The target is a hydrogenase maturation protease from Clostridia.

Target sequence: MEVLMIYNDLIDDIKSADYVLFGLGKEIYSSDDTEIYDNLKKLFASMEHVNYFIVSTDKAGTIRNCGLNERRIVCPVNENNAEEEEKQWDFYNKWLSSSLAKKLVIVELGEDFSNPNVIRWPFERIVMINQKAKMYRVHSTFYQIPKEIGDRACAFEMNGAQFIKELVKCC

Starting minibinder sequence: SSEALKQAIPKAFIYIVFHFDEVAENAETVNEKLSNYEGEAKDEDLKALVRYMQKFVSALEEAAAQ

In silico complex, binder last:
């Protein structure tokens, strides 16, 4: 089955990248899967030597309370701690700026168009500008890739939380 | 100077990525600055990066003209 190769290809790309950018949308933070945050912990525990950053569109900022490395997280629309998120946004911008002309792997999981100026459209712009960037976009419905970046992006018509569940089996 | 370019280009990148509406409204001015950056850059990777930013901003300018 070719499905296992796709997850292994992503893991190989993550391990060989200079920078890895995760975008976590509504399919993650509104998931019915009670294990979603345990799966996120497993995933990021497997990447302790990876230079990653996590962007979440969750207004509740729940991801900060699940045992991940909070220094590598920004929830710019988190209503519960706006001052700290503003500091993290500045750090994220500096981190992202350092990725220019470097190998960047972007993993967009379950993001839609409800707040498109945080993940959806910026991530596409990053791939358009940084020619060494590659994106994996995962969504049950909104998995489509603009033609302008089609040769450096992979689309998966799949629920983002389910994708994480499968991905951690390959770690 | 080369040091000033190393600060200006990442700032332009962040601006283009996150302040899209302002870039679209000011595309000519943004592209003029990018053209100056391209002309001053000696690093081929930086020149290429600036050219891709120019392509992106020019596409915005063309779309707005419709």
């Amino acid at each position: 089955m070719e499905v296992l190769m796709i997850y292994n290809d992503l893991i190989d790309d993550i391990k060989s990248a200079d920078y890895v950018l995760f975008g976590l949308g509504k399919e993650i933070y509104s998931s019915d899967d009670t294990e979603i945050y345990d799966n996120l912990k497993k995933l990021f525990a497997s990447m302790e030597h990876v230079n990653y950053f996590i962007v979440s569109t969750d207004k509740a900022g729940t991801i900060r309370n699940c045992g991940l490395n909070e220094r590598r997280i920004v929830c710019p629309v988190n209503e519960n701690n706006a001052e700290e998120e503003e500091k993290q946004w500045d750090f994220y911008n500096k981190w992202l700026s350092s990725s220019l002309a470097k190998k960047l792997v972007i993993v967009e999981l379950g993001e839609d168009f409800s707040n498109p100026n945080v993940i959806r459209w910026p991530f596409e712009r990053i791939v358009m500008i940084n020619q060494k960037a590659k994106m994996y976009r995962v969504h049950s419905t909104f998995y489509q890739i603009p033609k302008e970046i089609g040769d450096r992006a992979c689309a998966f018509e799949m629920n983002g939380a389910q994708f994480i569940k499968e991905l951690v089996k390959c770690c | 100077s080369s040091e000033a370019l190393k600060q200006a280009i990442p700032k332009a990148f962040i601006y283009i990525v996150f302040h899209f509406d302002e870039v679209a409204e000011n595309a000519e001015t943004v592209n003029e600055k990018l053209s100056n950056y391209e002309g001053e850059a000696k690093d081929e990777d930086l020149k290429a990066l600036v050219r891709y930013m120019q392509k992106f901003v020019s596409a915005l300018e063309e779309a707005a003209a419709q």

All structures and binding effects here are computed rather than measured, and may be in error.

The first variant carries Phe56Leu in binder helix 3, where the phenylalanine rests against target Arg125 and Met128. The replacement is predicted to stabilize the complex relative to the starting design. Leu56 keeps both partners and adds target Ile129, while binder Phe13 gains target Ser97 and binder Ile14 loses target Leu96. A branched aliphatic side chain may fit this stretch of target helix better than a flat ring. This variant becomes the reference, the best design so far, on which further replacements are made.

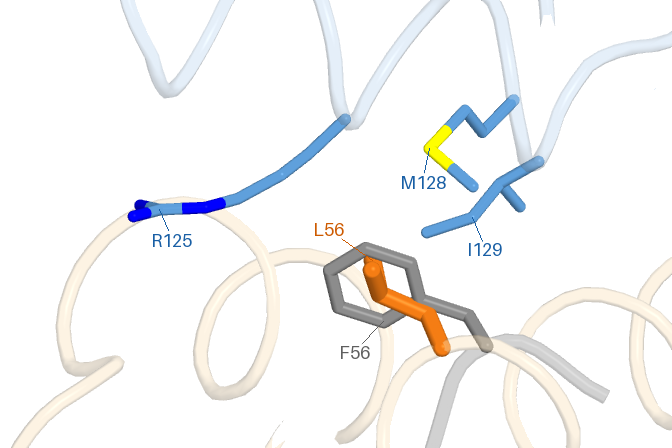
Phe56Leu with target Arg125, Met128 and Ile129, showing the old side chain in gray, the new one in orange and target residues in blue. In every panel, a dashed line is a polar contact in that particular model; a bond that most other predictions lack is treated as absent in the text.

Pro10Tyr and Phe20Gln are made together. Pro10, in binder helix 1, only grazes target Ser97 and Leu100, and Phe20, in helix 2, lies against target Arg125. The variant is predicted to perform far worse than the reference. No reliable binding pose emerges, so contacts cannot explain the loss, and neither replacement can be blamed alone. Both are dropped.

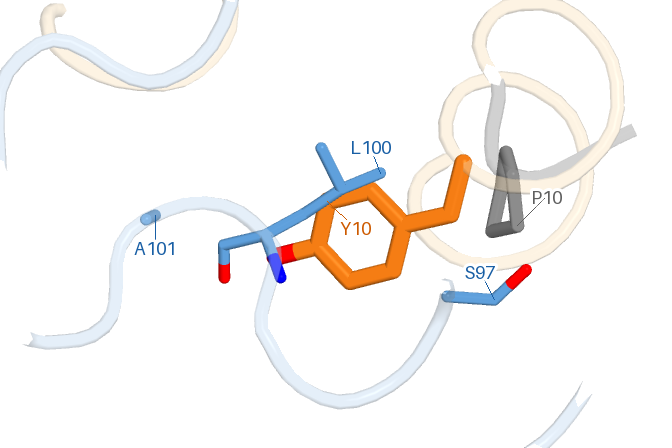
Pro10Tyr, overlaid on the reference pose, with target Ser97, Leu100 and Ala101.

Pro10Thr is paired with Phe13Ile in helix 1. Whereas the proline has little contact, Phe13 sits among target Leu96, Ser97, Leu100, Ile126 and Ile129. Following these replacements, the modelled complex is much less stable, and neither is kept. The binder cannot be placed with confidence. Removing the ring from a largely hydrophobic patch is a plausible cause, although this variant does not separate the two changes.

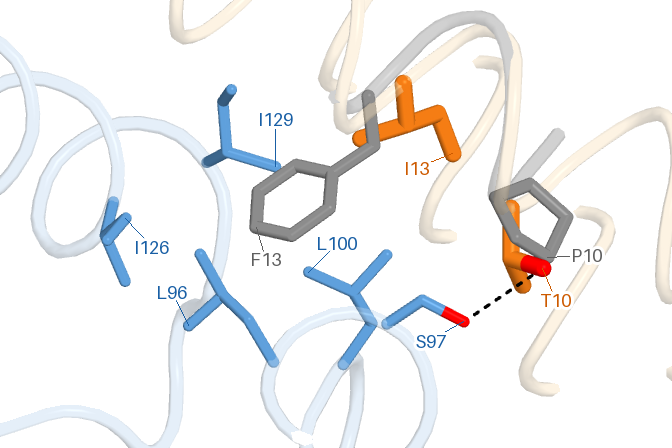
Phe13Ile and Pro10Thr with target Leu96, Ser97, Leu100, Ile126 and Ile129.

Phe13Val alters the residue in that same patch on its own. It is predicted to destabilize the complex greatly, again leaving the pose uncertain. Valine is hydrophobic but probably too short to span the target's leucines and isoleucines, and its β-branching is less suited to a helix. The same reasoning would apply to isoleucine. Phe13 stays.

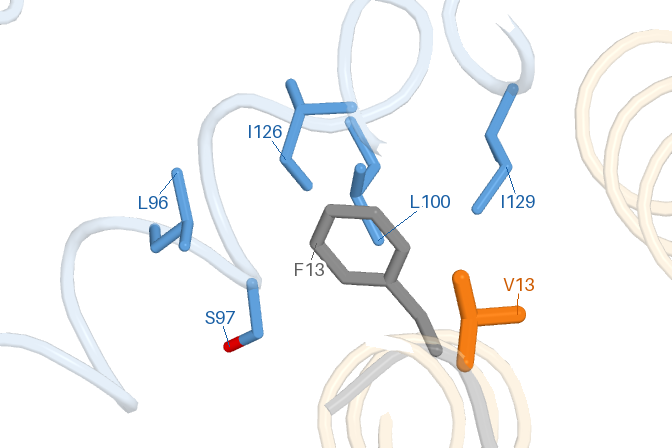
Phe13Val with target Leu96, Ser97, Leu100, Ile126 and Ile129.

Pro10Gln changes only the proline that skims target Ser97 and Leu100. Against the target, this variant is predicted to perform far better than the reference. Gln10 lies against target Ser97 and hydrogen-bonds to its backbone, and binder Ile14 regains target Leu96. The new bond may help, but so may simply removing proline, which lacks a backbone NH and can distort the helix that presents Phe13. Pro10Gln is carried forward.

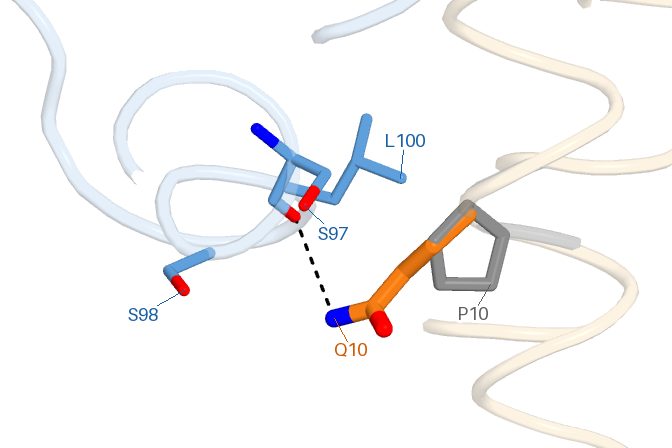
Pro10Gln with target Ser97, Ser98 and Leu100.

Ile14Leu in helix 1 is combined with Leu49Asp in helix 3. Ile14 contacts target Asn93, Leu96 and Ser97, and Leu49 contacts target Leu100, Ala101 and Ile129. With both replacements, the computed complex is more stable. Leu14 retains Asn93 and Ser97 but loses Leu96. Asp49 sits against target Leu100, Ile129 and Asn130 and hydrogen-bonds to the backbone of target Ala101 and Gln131. Nearby, binder Asp45 gains target Ala101 and Lys132, and binder Met53 gains target Leu100. The Asp49 carboxylate appears to bridge two target loops, where backbone NH groups can be free to donate hydrogen bonds, but the gain cannot be assigned to either replacement alone. Both enter the reference.

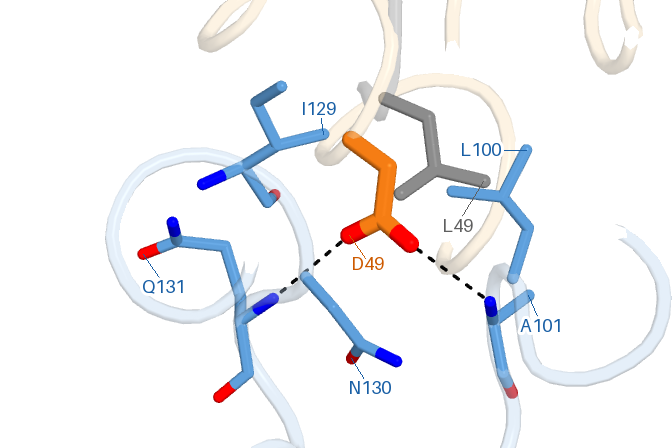
Leu49Asp with target Leu100, Ala101, Ile129, Asn130 and Gln131.

Gln10His replaces the glutamine bonded to the backbone of target Ser97. It leaves the predicted stability of the complex essentially unchanged. His10 preserves the packing and the backbone bond and makes a further hydrogen bond to Ser97. Such a bond may gain little if it competes with water. The reference keeps Gln10.

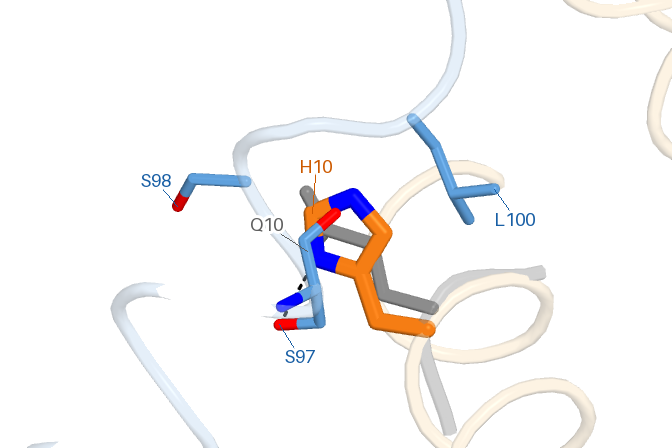
Gln10His with target Ser97, Ser98 and Leu100.

Ala12Leu enlarges a helix 1 residue that has no persistent contact with the target. The variant is expected to perform on par with the reference. Leu12 finds no lasting partner either, which probably explains why the added hydrophobic surface brings nothing. It is not adopted.

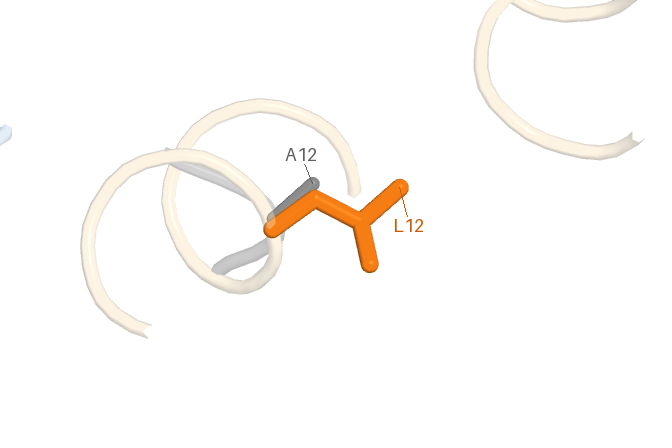
Ala12Leu, with no target residue near enough to be drawn.

Val17Trp affects a helix 1 residue that nestles against target Pro122 and Ile126 and forms a backbone hydrogen bond with target Arg125. After this replacement, the modelled complex is far less stable. No dependable pose is obtained, but the indole is presumably too large for a site that accommodates valine. Val17 is retained.

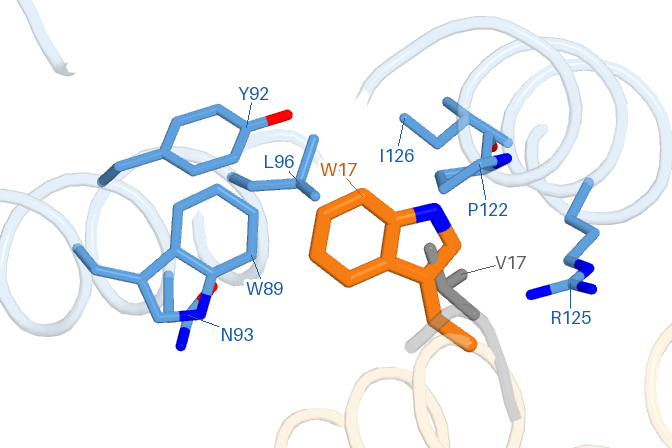
Val17Trp with target Trp89, Tyr92, Asn93, Leu96, Pro122, Arg125 and Ile126.

Asp45Asn neutralizes a helix 3 residue that touches target Ala101 and forms a salt bridge with target Lys132. The replacement has no appreciable effect on the computed stability. Asn45 keeps Ala101 and loses Lys132, suggesting that the salt bridge contributes little, as is common for ion pairs near solvent. The reference is unchanged.

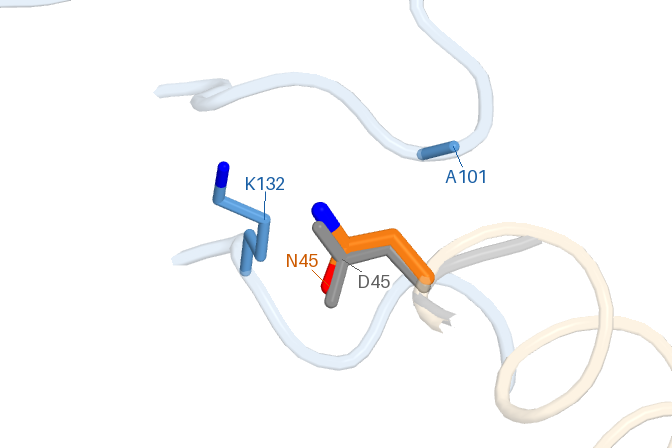
Asp45Asn with target Ala101 and Lys132.

Tyr52Gln exchanges the helix 3 ring that lies over target Ile129 and Gln131 for an amide. In the prediction, this variant matches the reference. Gln52 reaches the same residues, so the contact does not appear to require an aromatic side chain. Tyr52 remains.

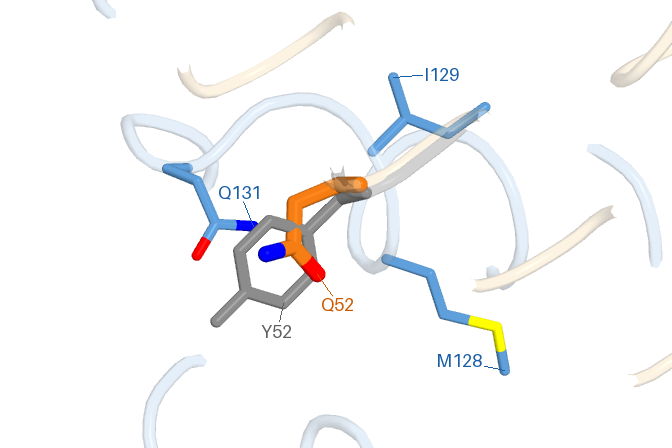
Tyr52Gln with target Met128, Ile129 and Gln131.

Phe18Val and Asp45Lys are introduced together. Phe18, in helix 1, contacts target Trp89, Tyr92, Leu96 and Pro122, while Asp45 pairs with target Lys132. Following these replacements, the predicted complex is much less stable, and both are discarded. The binding geometry is unresolved. Valine probably cannot fill the aromatic patch, and Lys45 may repel Lys132. The tolerance of Asp45Asn points toward Phe18Val, but reversing a charge is more drastic than removing it, so the attribution stays open.

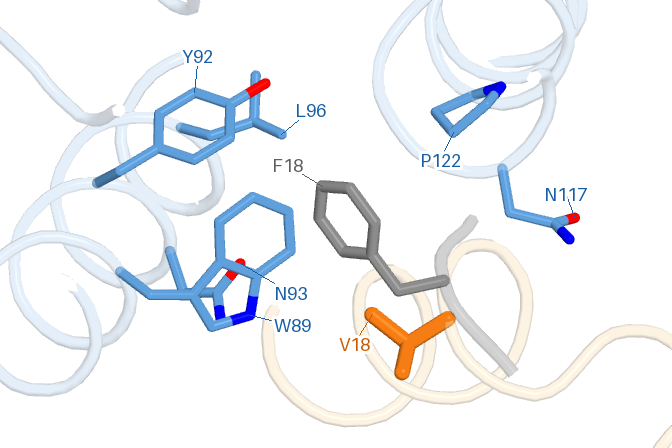
Phe18Val, overlaid on the reference pose, with target Trp89, Tyr92, Asn93, Leu96, Asn117 and Pro122.

Gln10Asn shortens the side chain that bonds to the backbone of target Ser97. It is predicted to leave the complex about as stable as before. Asn10 still touches Ser97 but lacks the hydrogen bond, and binder Lys6 now bonds to that backbone. Either the lysine compensates or the bond matters little. The replacement is not carried forward.

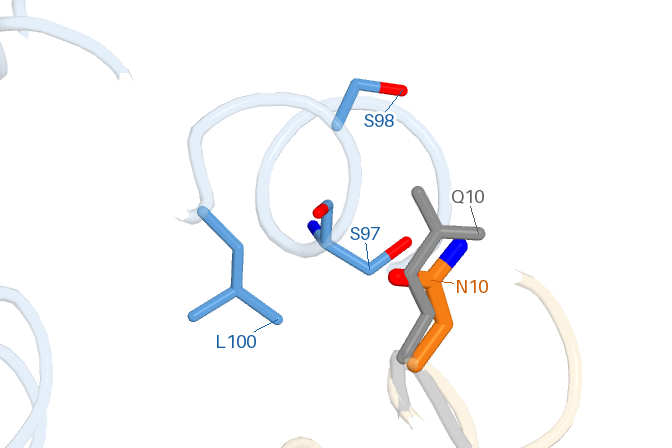
Gln10Asn with target Ser97, Ser98 and Leu100.

Asp49Tyr replaces the carboxylate that bonds to the backbone of target Ala101 and Gln131. Against the target, the variant is computed to perform far worse than the reference. Tyr49 contacts target Leu100, Ala101, Ile129 and Asn130 and hydrogen-bonds to Asn130, but the backbone bonds disappear. Binder Asp45 also loses its packing against target Lys132, as does binder Met53 against target Leu100. The bulky ring likely disturbs the fit of helix 3 while failing to reproduce the aspartate's bridge between the loop backbones. Asp49 stays.

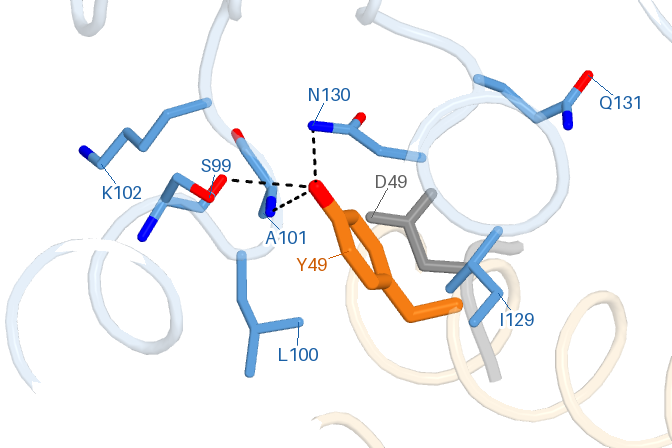
Asp49Tyr with target residues including Leu100, Ala101, Ile129, Asn130 and Gln131.

Ile9Val and Gln10Ser trim neighbouring residues in helix 1. Ile9 only brushes target Leu100, and Gln10 bonds to target Ser97. With these replacements, the modelled complex is about equally stable. Val9 remains marginal, Ser10 makes only faint contact with Ser97, and binder Phe13 loses target Ile126. Unless the changes offset each other, this suggests that Pro10Gln helps mainly by removing proline. Neither replacement is kept.

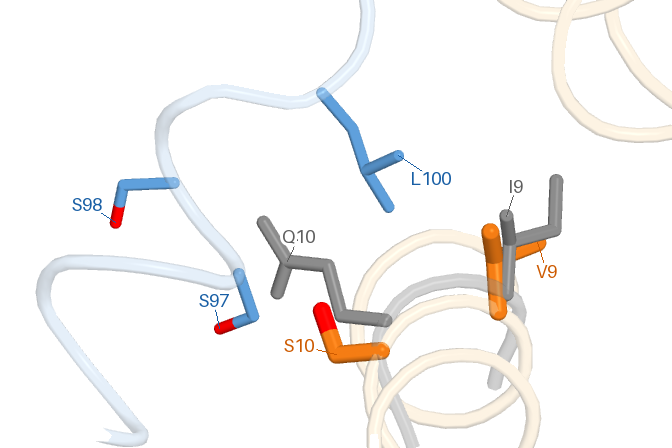
Gln10Ser and Ile9Val with target Ser97, Ser98 and Leu100.

Val17Phe places a ring where the valine meets target Pro122, Arg125 and Ile126. The replacement strongly destabilizes the predicted complex. Phe17 touches these residues and target Leu96, but the backbone hydrogen bond with Arg125 is gone. Binder Phe13 loses target Ile126, and binder Phe18 loses target Tyr92 and Leu96. The ring seems to make its contacts by crowding out its neighbours, consistent with the size limit inferred from tryptophan. The reference keeps Val17.

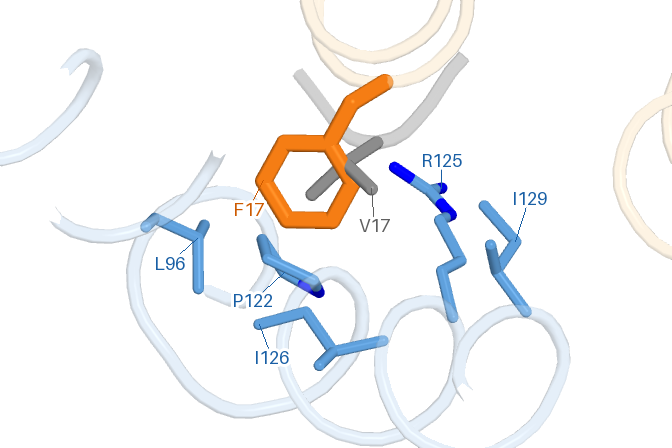
Val17Phe with target Leu96, Pro122, Arg125, Ile126 and Ile129.

Gln10Arg is combined with Tyr52Ala, altering the residue beside target Ser97 and the one over target Ile129 and Gln131. The variant is predicted to perform about as well as the reference. Arg10 lies along target Ser97 and Ser98 without the backbone bond, Ala52 keeps only Ile129, and binder Met53 loses target Leu100. Both positions appear permissive, in line with His10, Asn10 and Gln52. The reference stands.

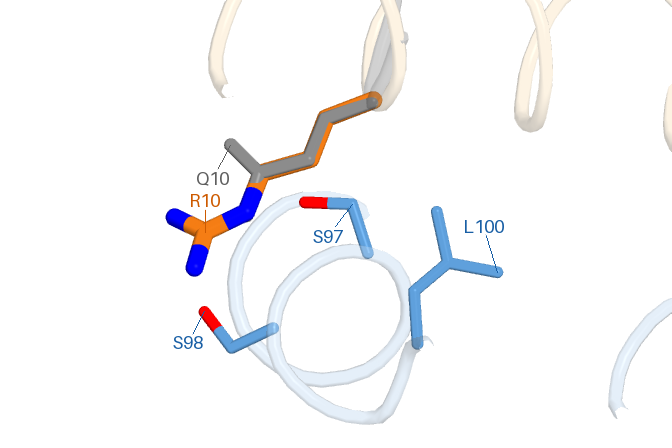
Gln10Arg with target Ser97, Ser98 and Leu100.

Leu14Arg and Val17Asp introduce charges into helix 1, where Leu14 contacts target Asn93 and Ser97 and Val17 contacts target Pro122 and Ile126. Following these replacements, the computed complex is far less stable, and neither is adopted. No trustworthy pose is available to interpret. Burying a carboxylate against nonpolar side chains would probably be costly, even near target Arg125, but Arg14 may also contribute.

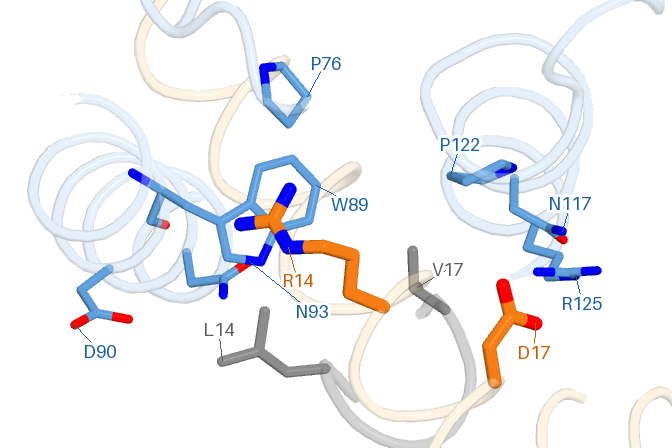
Val17Asp and Leu14Arg, overlaid on the reference pose, with target residues including Trp89, Asn93, Pro122 and Arg125.

The best design overall carries Pro10Gln, Ile14Leu, Leu49Asp and Phe56Leu. It is predicted to bind far better than the starting design, and its interface is modelled with confidence.

Final sequence: SSEALKQAIQKAFLYIVFHFDEVAENAETVNEKLSNYEGEAKDEDLKADVRYMQKLVSALEEAAAQ

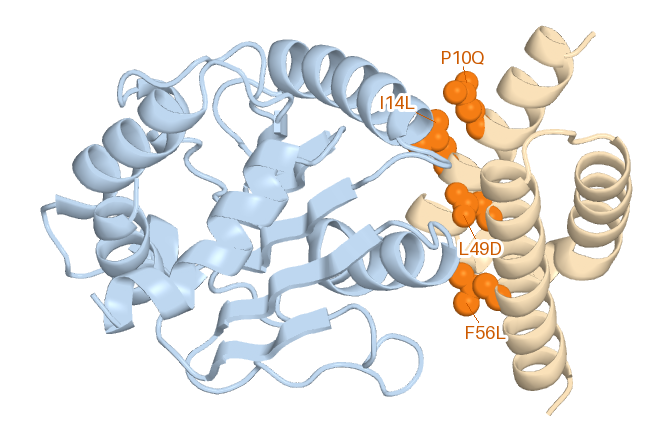
The whole final complex, with the target in pale blue, the binder in pale orange and the side chains that differ from the start as orange spheres.

The predictions favor a binder whose helix 1 presents two aromatic rings with a small hydrophobic residue between them. Phe13 covers the patch around target Leu96, Leu100, Ile126 and Ile129, Phe18 meets target Trp89, Tyr92, Leu96 and Pro122, and Val17 fits against target Pro122 and Ile126. Evidence for the ring at position 18 comes only from a paired replacement. At binder position 10, glutamine is strongly preferred to proline, and several other polar residues serve about as well.

On helix 3, the predictions favor leucine at position 56, against target Arg125, Met128 and Ile129, and a compact hydrogen-bond acceptor, aspartate, at position 49, facing the backbone of target Ala101 and Gln131. Binder Leu14 arrives together with Asp49, so its own contribution is unknown. Binder positions 9, 12 and 52 tolerate the replacements tried, and position 45 can lose its charge. The changes to avoid are proline at binder position 10, a smaller aliphatic residue at 13 and probably at 18, a bulky ring at 17 or 49, and, less certainly, a charge at 17.